# Side-chain substitutions in a nanobody against a bacterial MIP18 family-like protein

The target was a bacterial MIP18 family-like domain-containing protein: MSTFVTEELVYDALRTVLDPELGINIIDLGLVYVVTIGDDGRIGVTMTLTTPGCPMHASFSDDIEQTLWTSIPGLTGVDINLVWEPRWSPSMISNEGLAELGLI

The starting binder was a nanobody of 120 residues: EVQLVESGGGVVQPGGSLRLSCAASGFSDLNSTQYWYRQAAGIERELIARILVSGSTYYVDSVKGRFTISRDNSENTMYLQMNSLRAEDTGLYYCAKLGLVNEYGLSHIWGQGTLVTVSS

Predicted structure:
């Protein structure tokens, strides 16, 4: 089994996932807190949402999983861990994200 | 402060077209993310189109191919071209701009809405 999974590949895949209302990727929004990669090609993504309690979070999590499975060869598992601490805030948005949103 | 005013709503037959306008005024010269939402009776306000600073667009599936969002930054005006209108497109249409409320939140700046009625 190939284990050529890298952080770069994971982050590149996650950058293709857009927040449905804001329309910018979840990395630039600062939603991804931790990425872990196991020796066997299993990855864990610890992340949050801009609005706790959003009813769309289950569908969004499924979309992220599908994106990772289709974008990264050699995966053996994907774990999405949705957390609410630390609480997300606009200060977590990258400069690139702020510019695209028109906030700077 | 930024103020948004929609116009162009009206009564139109199925299959017809309308062009909505959203004029922005105020101190802000922000070229922020802009939106069109609609609200039918008894239903929550629904995002139907979005345009980013880059010009990249999003459309909800029910309007894709029929509606076009565009923006003229020199006139500080956003548009929604609506073609092939259907009865289910009837509703109150709102424009909005994204704003930063404080370090803890983002918020929309909303217009007052313009009514679109599609009926024979």
């Amino acid at each position: 089994m190939s284990t050529f999974v890298t952080e770069e590949l994971v982050y590149d895949a996650l950058r293709t996932v857009l927040d449905p209302e804001l329309g910018i990727n979840i990395i630039d929004l600062g939603l991804v807190y931790v990425v872990t990669i196991g020796d066997d090609g299993r990855i864990g993504v610890t992340m949050t949402l801009t609005t706790p309690g959003c009813p769309m979070h289950a569908s969004f999590s499924d979309d992220i999983e599908q994106t990772l499975w289709t974008s990264i060869p050699g995966l053996t598992g994907v774990d999405i861990n949705l957390v609410w601490e630390p609480r997300w805030s606009p200060s977590m948005i990258s400069n690139e994200g702020l510019a695209e949103l028109g906030l700077i | 402060e930024v103020q948004l005013v929609e116009s162009g709503g009206g009564v139109v037959q199925p299959g017809g077209s309308l062009r909505l306008s959203c004029a922005a005024s105020g101190f802000s010269d922000l070229n922020s993310t802009q939106y069109w939402y609609r609200q039918a009776a008894g239903i929550e306000r629904e995002l139907i189109a979005r345009i980013l600073v880059s010009g990249s667009t999003y459309y909800v599936d029910s309007v894709k191919g029929r509606f076009t969002i565009s923006r003229d930054n020199s006139e500080n005006t956003m548009y929604l071209q609506m073609n092939s209108l259907r009865a289910e497109d009837t509703g109150l249409y709102y424009c909005a701009k994204l704003g930063l409320v404080n370090e803890y939140g983002l918020s929309h700046i909303w217009g007052q809405g313009t009514l679109v009625t599609v009926s024979s």

The site on the target comprised a loop from Leu18 to Ile24, a stretch from Trp88 to Ser91, and a helix end with its following loop, from Ala99 to Ile104. Residues are numbered sequentially along each chain, without an antibody numbering scheme. All structures and outcomes were computed, and none was confirmed by experiment.

Each mutant was made from the best design so far, termed the baseline, and compared with it. The first baseline was the starting nanobody, which could not be placed reliably on the target.

## The binder's CDR loops

The first mutant combined S32A in CDR1 with S54T in CDR2, where neither serine had an assignable contact. The pair was predicted to weaken binding and was discarded. One substitution removed a hydroxyl and the other added a methyl group, but the pose stayed uncertain and offered no explanation.

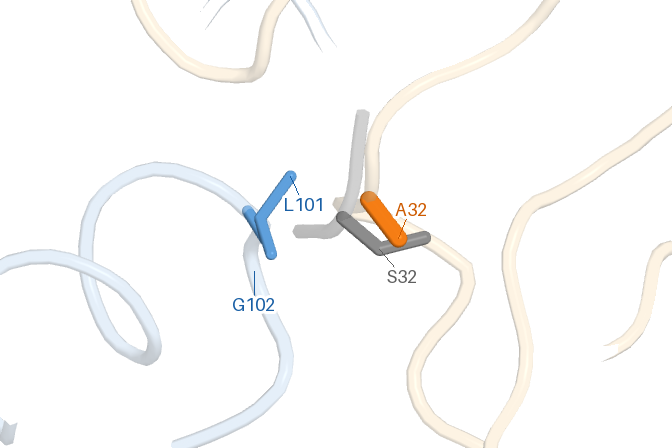
S32A is shown with target Leu101 and Gly102, the old side chain in gray, the new one in orange and the target's residues in blue. Throughout, dashed lines are the polar contacts of just the one model drawn; only those that persist from model to model count as bonds in the text.

L100V and Y104R shortened an aliphatic side chain and exchanged an aromatic ring for a positive charge, at CDR3 positions with no known partners. The model indicated a weaker interface. The mutant also lacked a reliable placement, so the loss could not be traced to either substitution.

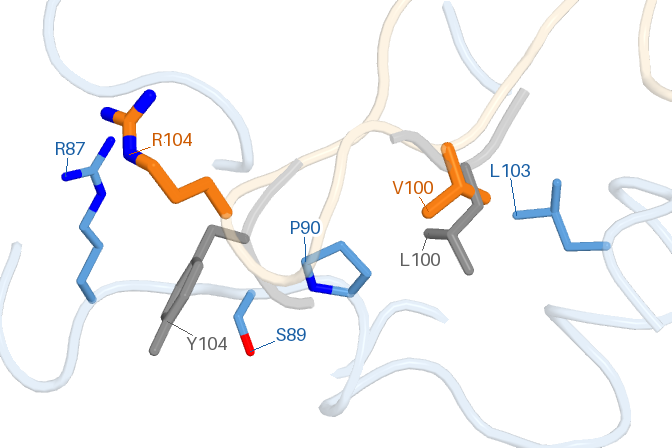
L100V and Y104R are shown with target Arg87, Ser89, Pro90 and Leu103.

V53Y in CDR2 and H108Y in CDR3 put tyrosines in place of residues whose contacts were likewise undefined. According to the prediction, this mutant bound worse than the baseline. Tyrosine is common in antibody interfaces, but adding it here did not settle the pose.

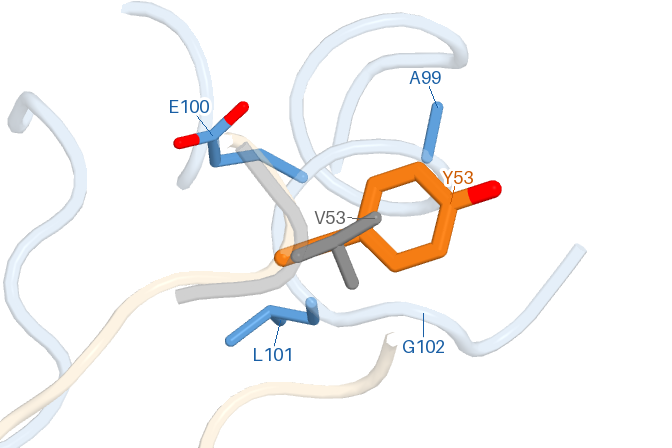
V53Y is shown with target Ala99, Glu100, Leu101 and Gly102.

N31F added a hydrophobic ring to CDR1 while R50Q removed a charge from CDR2, again with no established contacts beforehand. These substitutions weakened modelled binding. No dependable pose emerged to show why, and the starting sequence remained the baseline.

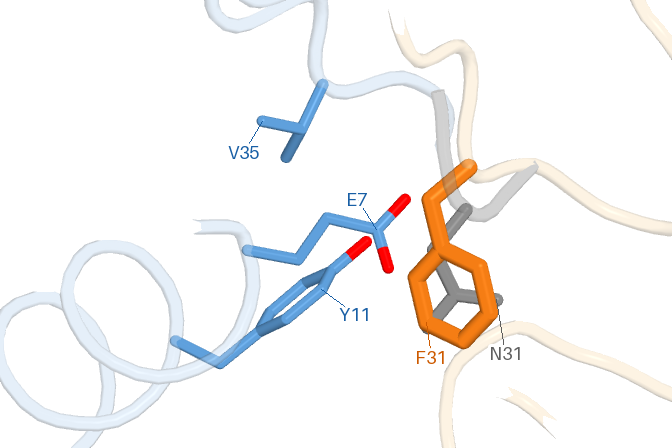
N31F is shown with target Glu7, Tyr11 and Val35, with the old binder laid onto the new pose.

D29N neutralized an aspartate in CDR1, and G105Y replaced a flexible glycine in CDR3; neither original residue had a defined partner. Relative to the baseline, the pair raised predicted affinity, and both were carried forward. The binder now adopted a credible pose, in which Tyr105 grazed target Pro90 and Asn29 made no persistent contact. Removing a negative charge may have suited the acidic target, but these sparse contacts did not identify the source of the gain.

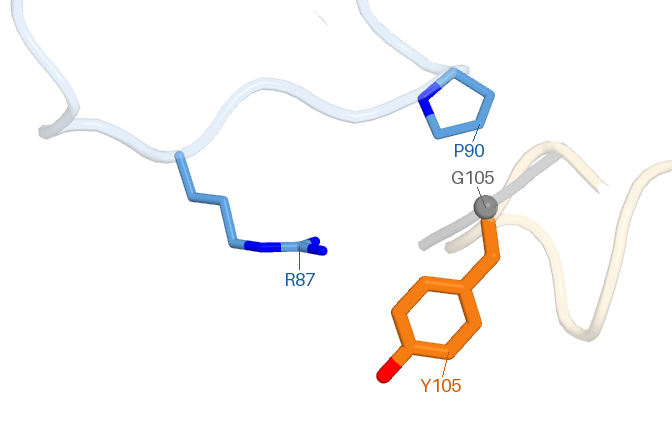
G105Y is shown with target Arg87 and Pro90.

## CDR3 and CDR2 around target Pro90 and Glu100

Y104N replaced a CDR3 tyrosine that lightly touched target Ser89 and Pro90. Binding was expected to stay about the same, and the substitution was not kept. Asn104 still brushed Pro90, suggesting that the ring had contributed little at this edge of the site.

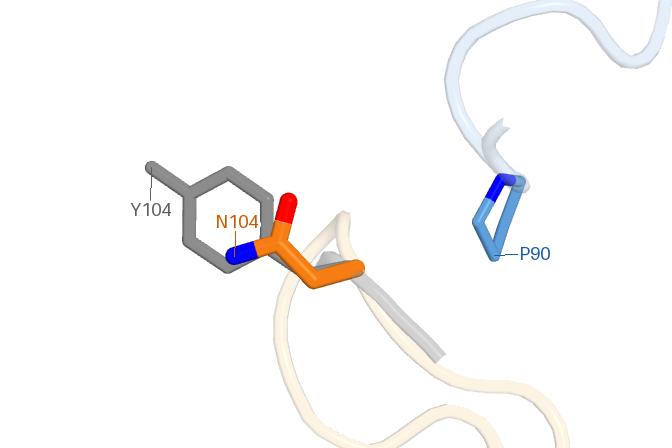
Y104N is shown with target Pro90.

L52R altered a CDR2 leucine that lay against target Glu100, while Y105G removed the ring beside target Pro90. The model indicated a much weaker interface, and the binder could no longer be placed with confidence. Arginine might seem a natural partner for glutamate, but its long, charged side chain may have fitted poorly where leucine had packed. The accompanying return to glycine prevented a firm attribution.

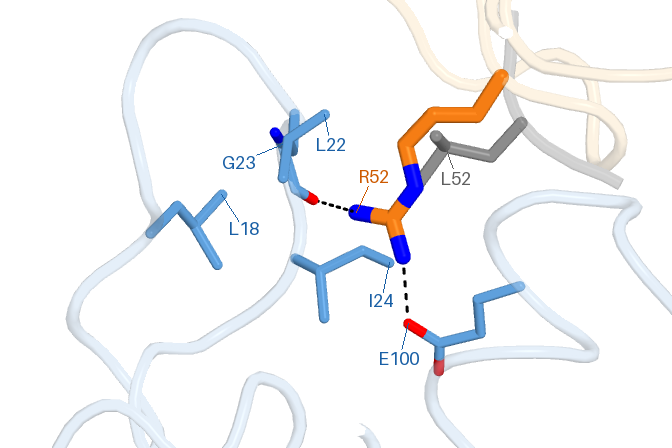
L52R is shown with target Leu18, Leu22, Gly23, Ile24 and Glu100.

G99R and V101I enlarged CDR3 residues, of which Gly99 grazed target Leu103 and Val101 had no steady partner. The mutant was predicted to bind better and became the baseline. Arg99 and Ile101 engaged the target no more than their predecessors had. Elsewhere, binder Tyr35 gained a hydrogen bond to the backbone of target Leu22, and binder Glu103 formed a main-chain hydrogen bond with target Ser91. Binder Leu100 and Leu106 lost their packing against target Leu103 and Pro90, respectively. The benefit was therefore probably indirect, perhaps arising from a shift of CDR3.

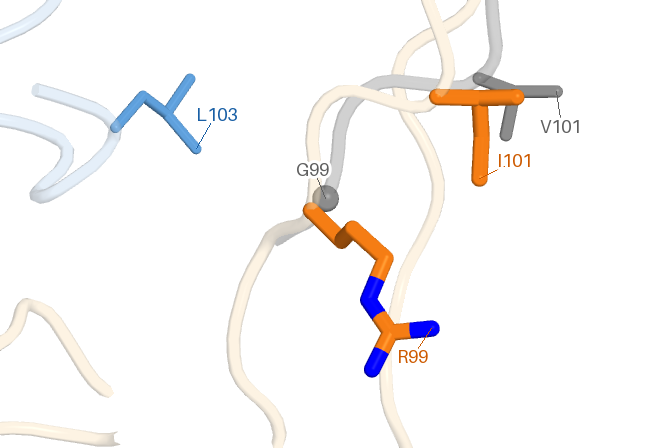
G99R and V101I are shown with target Leu103.

Y104R and L106Y changed the tyrosine bordering target Ser89 and Pro90 and a leucine resting on target Leu103. Together these CDR3 substitutions weakened computed binding. Arg104 remained peripheral, whereas Tyr106 packed against target Leu22, Trp88 and Pro90. Binder Ser32 and Leu100 also gained packing, against target Gly102 and Leu103 respectively. The broader contact did not explain the loss.

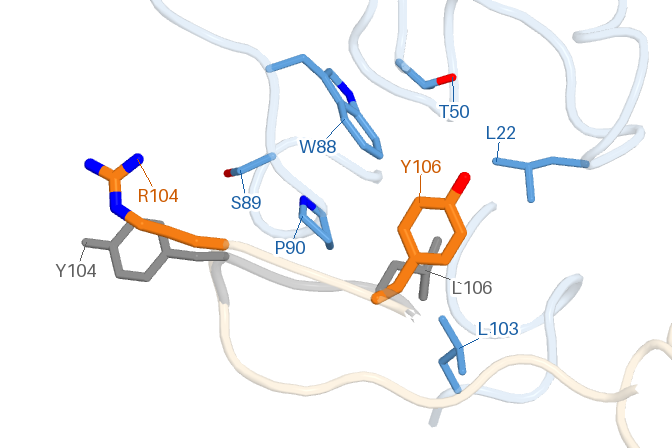
L106Y and Y104R are shown with target Leu22, Thr50, Trp88, Ser89, Pro90 and Leu103.

L52Q replaced the leucine against target Glu100, and N102D replaced an asparagine that skimmed target Pro90. Predicted affinity fell below the baseline. Gln52 hydrogen-bonded to target Glu100 and the backbone of Gly23, while Asp102 had no stable contact. However, the main-chain bonds from binder Val53 to target Glu100 and from binder Glu103 to target Ser91 disappeared. The new side-chain bonds may have been poor compensation for that backbone pairing.

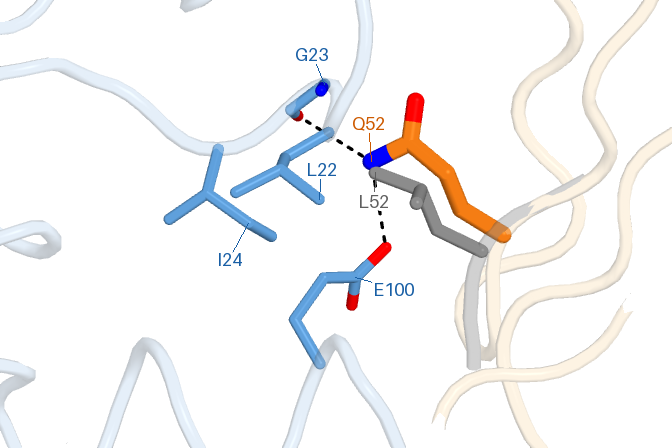
L52Q is shown with target Leu22, Gly23, Ile24 and Glu100.

## CDR1 and CDR2 at target Leu101 and the Leu22 loop

T33A trimmed a CDR1 threonine that hydrogen-bonded to the backbone of target Glu100 and packed against Leu101. The model indicated a stronger interface, and the substitution joined the baseline. Ala33 kept the packing and formed a backbone-to-backbone hydrogen bond with target Leu101. Binder Ser32 also settled against target Gly102, and binder Leu106 against target Pro90. The smaller side chain probably let the CDR1 main chain approach the end of the target helix more closely.

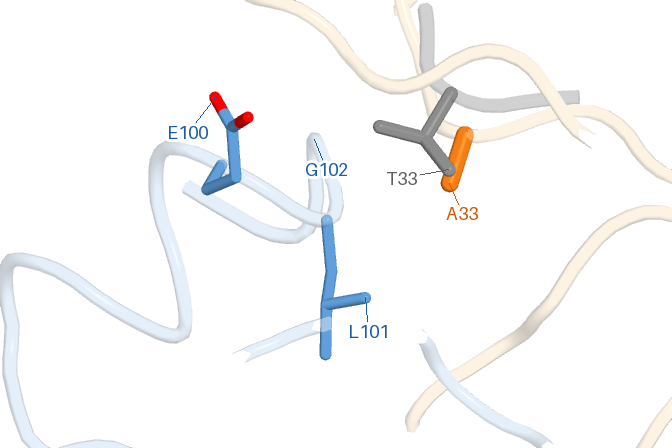
T33A is shown with target Glu100, Leu101 and Gly102.

R50K and L106R were tested together. Binder Arg50 had hydrogen-bonded to the backbone of target Pro20 and Glu21 while lying across Leu22 and Gly23, and binder Leu106 had rested on target Pro90. According to the prediction, the mutant bound far worse, and its pose became unreliable. Lysine retains the charge but lacks the flat guanidinium group that can bridge neighboring carbonyls. That difference was a plausible cause, although the charge introduced at position 106 could also have contributed.

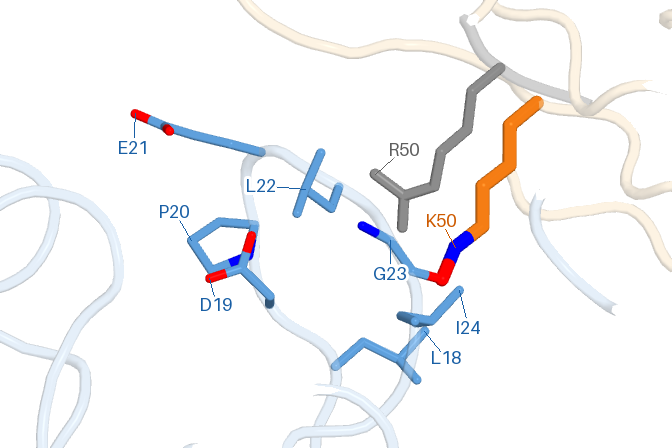
R50K is shown with target Leu18 through Ile24.

N29S shortened an asparagine that by now hydrogen-bonded to the backbone of target Gly102, and A33V enlarged the alanine against target Leu101. This CDR1 pair weakened predicted binding. Ser29 made no lasting contact, whereas Val33 preserved the backbone bond and packing of alanine. Binder Tyr35 and Leu106 no longer packed against target Leu22 and Pro90, respectively. Serine may have been too short, or valine, branched like threonine, may have displaced its neighbors.

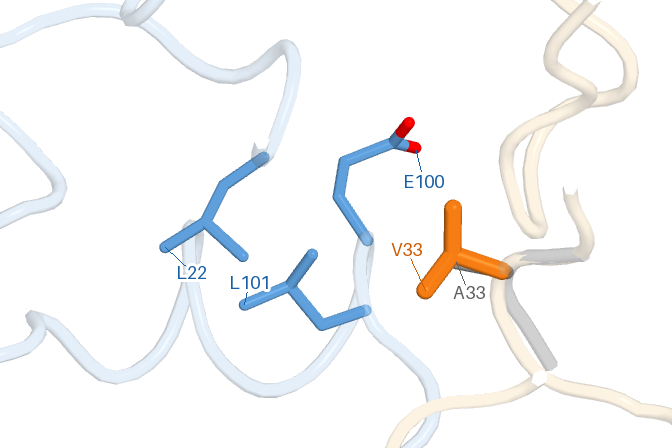
A33V is shown with target Leu22, Glu100 and Leu101.

Y35H replaced the tyrosine that packed against target Leu22 and bonded to its backbone, while Y104L replaced the one bordering target Ser89 and Pro90. Compared with the baseline, computed affinity dropped. His35 only grazed target Glu21, as Leu104 did target Pro90. Binder Leu106 gained packing against target Leu22, but binder Glu103 lost its backbone bond to target Ser91. Since position 104 had tolerated asparagine, the shorter reach of histidine seemed the likelier cause.

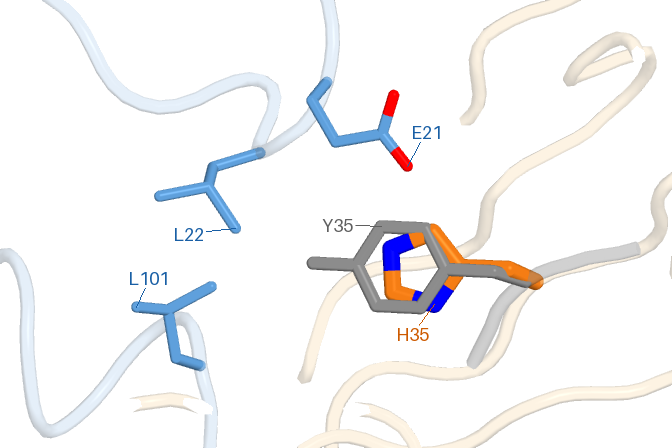
Y35H is shown with target Glu21, Leu22 and Leu101.

R50Q removed the arginine spanning target Pro20 to Gly23, and V53A shortened a valine that both packed against target Glu100 and paired with its backbone. Binding was expected to be much weaker. Gln50 retained only packing against Gly23, Ala53 retained only the backbone bond, and binder Tyr37 lost its hydrogen bond to target Glu21. Every mutant lacking Arg50 had fared worse, which suggested a need for its grip on the loop, although none changed that residue alone.

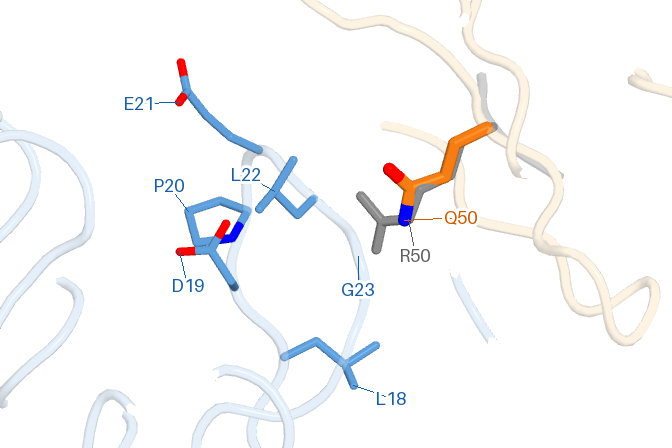
R50Q is shown with target Leu18 through Gly23.

## CDR3 beside target Pro90

N102D and Y105G altered residues that each made glancing contact with target Pro90. The modelled interface was about as strong as before, and the baseline was retained. Asp102 had no steady partner, while Gly105 still skimmed Pro90. This tolerance suggested that L52Q and L52R had driven the earlier losses in which these substitutions took part, though the baseline had since changed.

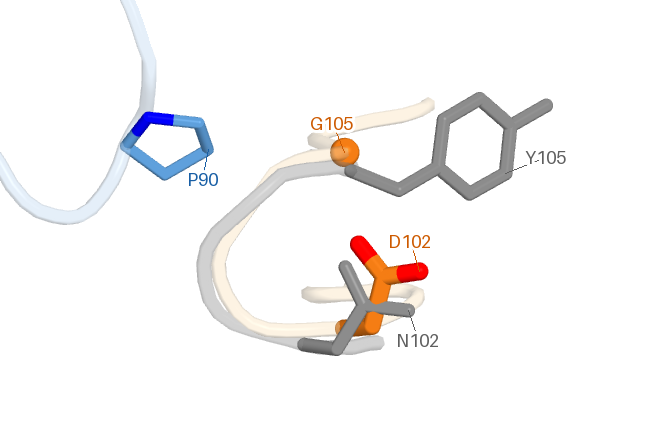
Y105G and N102D are shown with target Pro90.

## CDR1 and CDR3 facing target Leu22 and Pro90

Y35H was next paired with R99H. Binder Tyr35 had supplied packing and a hydrogen bond at target Leu22, whereas binder Arg99 no longer had a steady contact. The prediction placed this mutant's binding below the baseline. His35 again only brushed target Glu21, and His99 found no regular partner. Binder Leu52 gained packing against target Ile24, while binder Arg50 lost it against target Gly23. The repeated decline pointed toward the shared Y35H substitution.

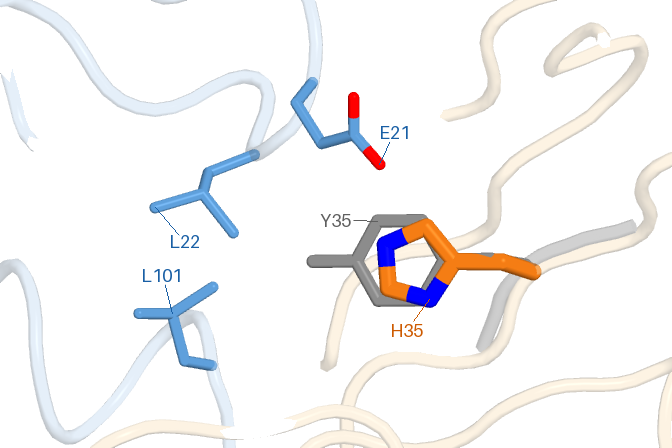
Y35H is shown with target Glu21, Leu22 and Leu101.

Y35K changed only the tyrosine that lay against target Leu22. This single CDR1 substitution weakened predicted binding. Lys35 made just marginal contact with target Glu21 despite their opposite charges, and binder Arg50 again lost its packing against target Gly23. A flexible cation apparently could not replace a ring that covered the leucine while holding a hydroxyl at its backbone.

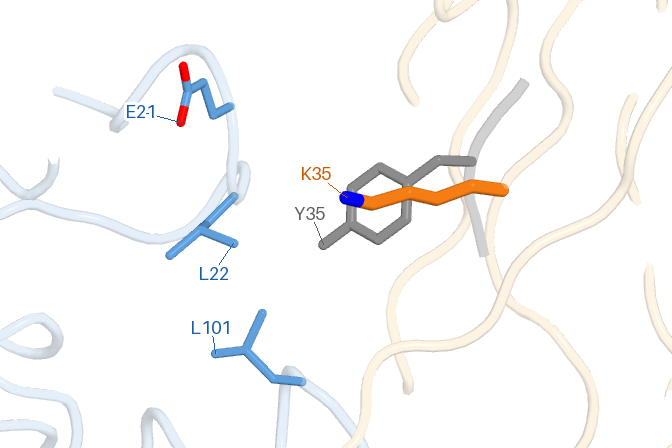
Y35K is shown with target Glu21, Leu22 and Leu101.

Y105I exchanged the CDR3 ring that grazed target Pro90 for a branched aliphatic side chain. Predicted affinity stayed near the baseline, and tyrosine was kept. Ile105 touched Pro90 just as lightly, consistent with a peripheral position that had also accepted glycine.

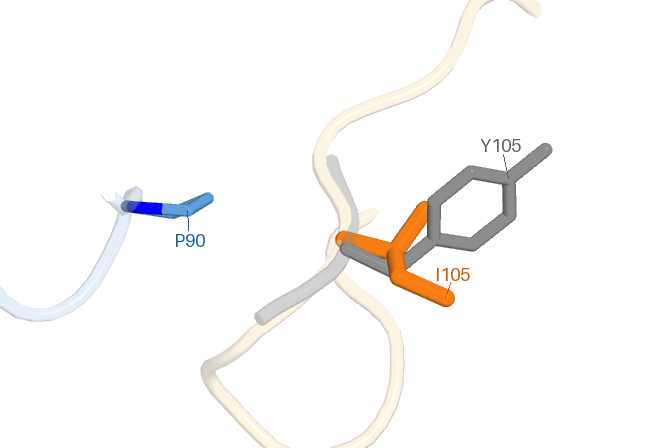
Y105I is shown with target Pro90.

## The interface as a whole

The best design was the T33A mutant, which also carried D29N, G99R, V101I and G105Y: EVQLVESGGGVVQPGGSLRLSCAASGFSNLNSAQYWYRQAAGIERELIARILVSGSTYYVDSVKGRFTISRDNSENTMYLQMNSLRAEDTGLYYCAKLRLINEYYLSHIWGQGTLVTVSS

It was predicted to bind far better than the starting nanobody, although confidence in its interface was only moderate.

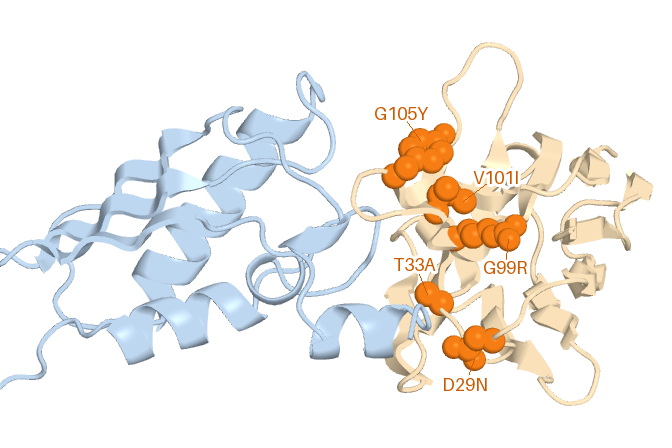
The whole complex is shown with the target in pale blue, the binder in pale orange and the side chains that differ from the start as orange spheres.

The predictions favored a binder that hydrogen-bonded to the target's exposed backbone and covered the adjacent leucines. At the target loop from Pro20 to Gly23, this meant arginine at binder position 50 and tyrosine at 35, with framework Tyr37 bonding to target Glu21. Binder Leu98, which was never varied, bridged target Leu22 and Leu101.

Around target Glu100 to Gly102, the favored binder had a small alanine at 33 and hydrophobic packing from Leu52 and Val53, with the main chains of Ala33 and Val53 pairing with the target's. Binder Asn29 and Ser54 added hydrogen bonds, and Ser32 added packing. In CDR3, Leu100 and Leu106 covered target Pro90, Leu100 also reached target Leu103, and the backbone of Glu103 paired with target Ser91. Binder positions 102, 104 and 105 appeared more permissive.

The predictions most directly disfavored threonine at binder position 33 and replacement of Tyr35. Paired substitutions also argued against replacing Arg50, making position 52 polar, or placing a larger residue at 106. Neither an opposite charge near a target glutamate nor a wider contact surface was enough to improve predicted binding, and the preferred side chains were those that left the backbone hydrogen bonds intact.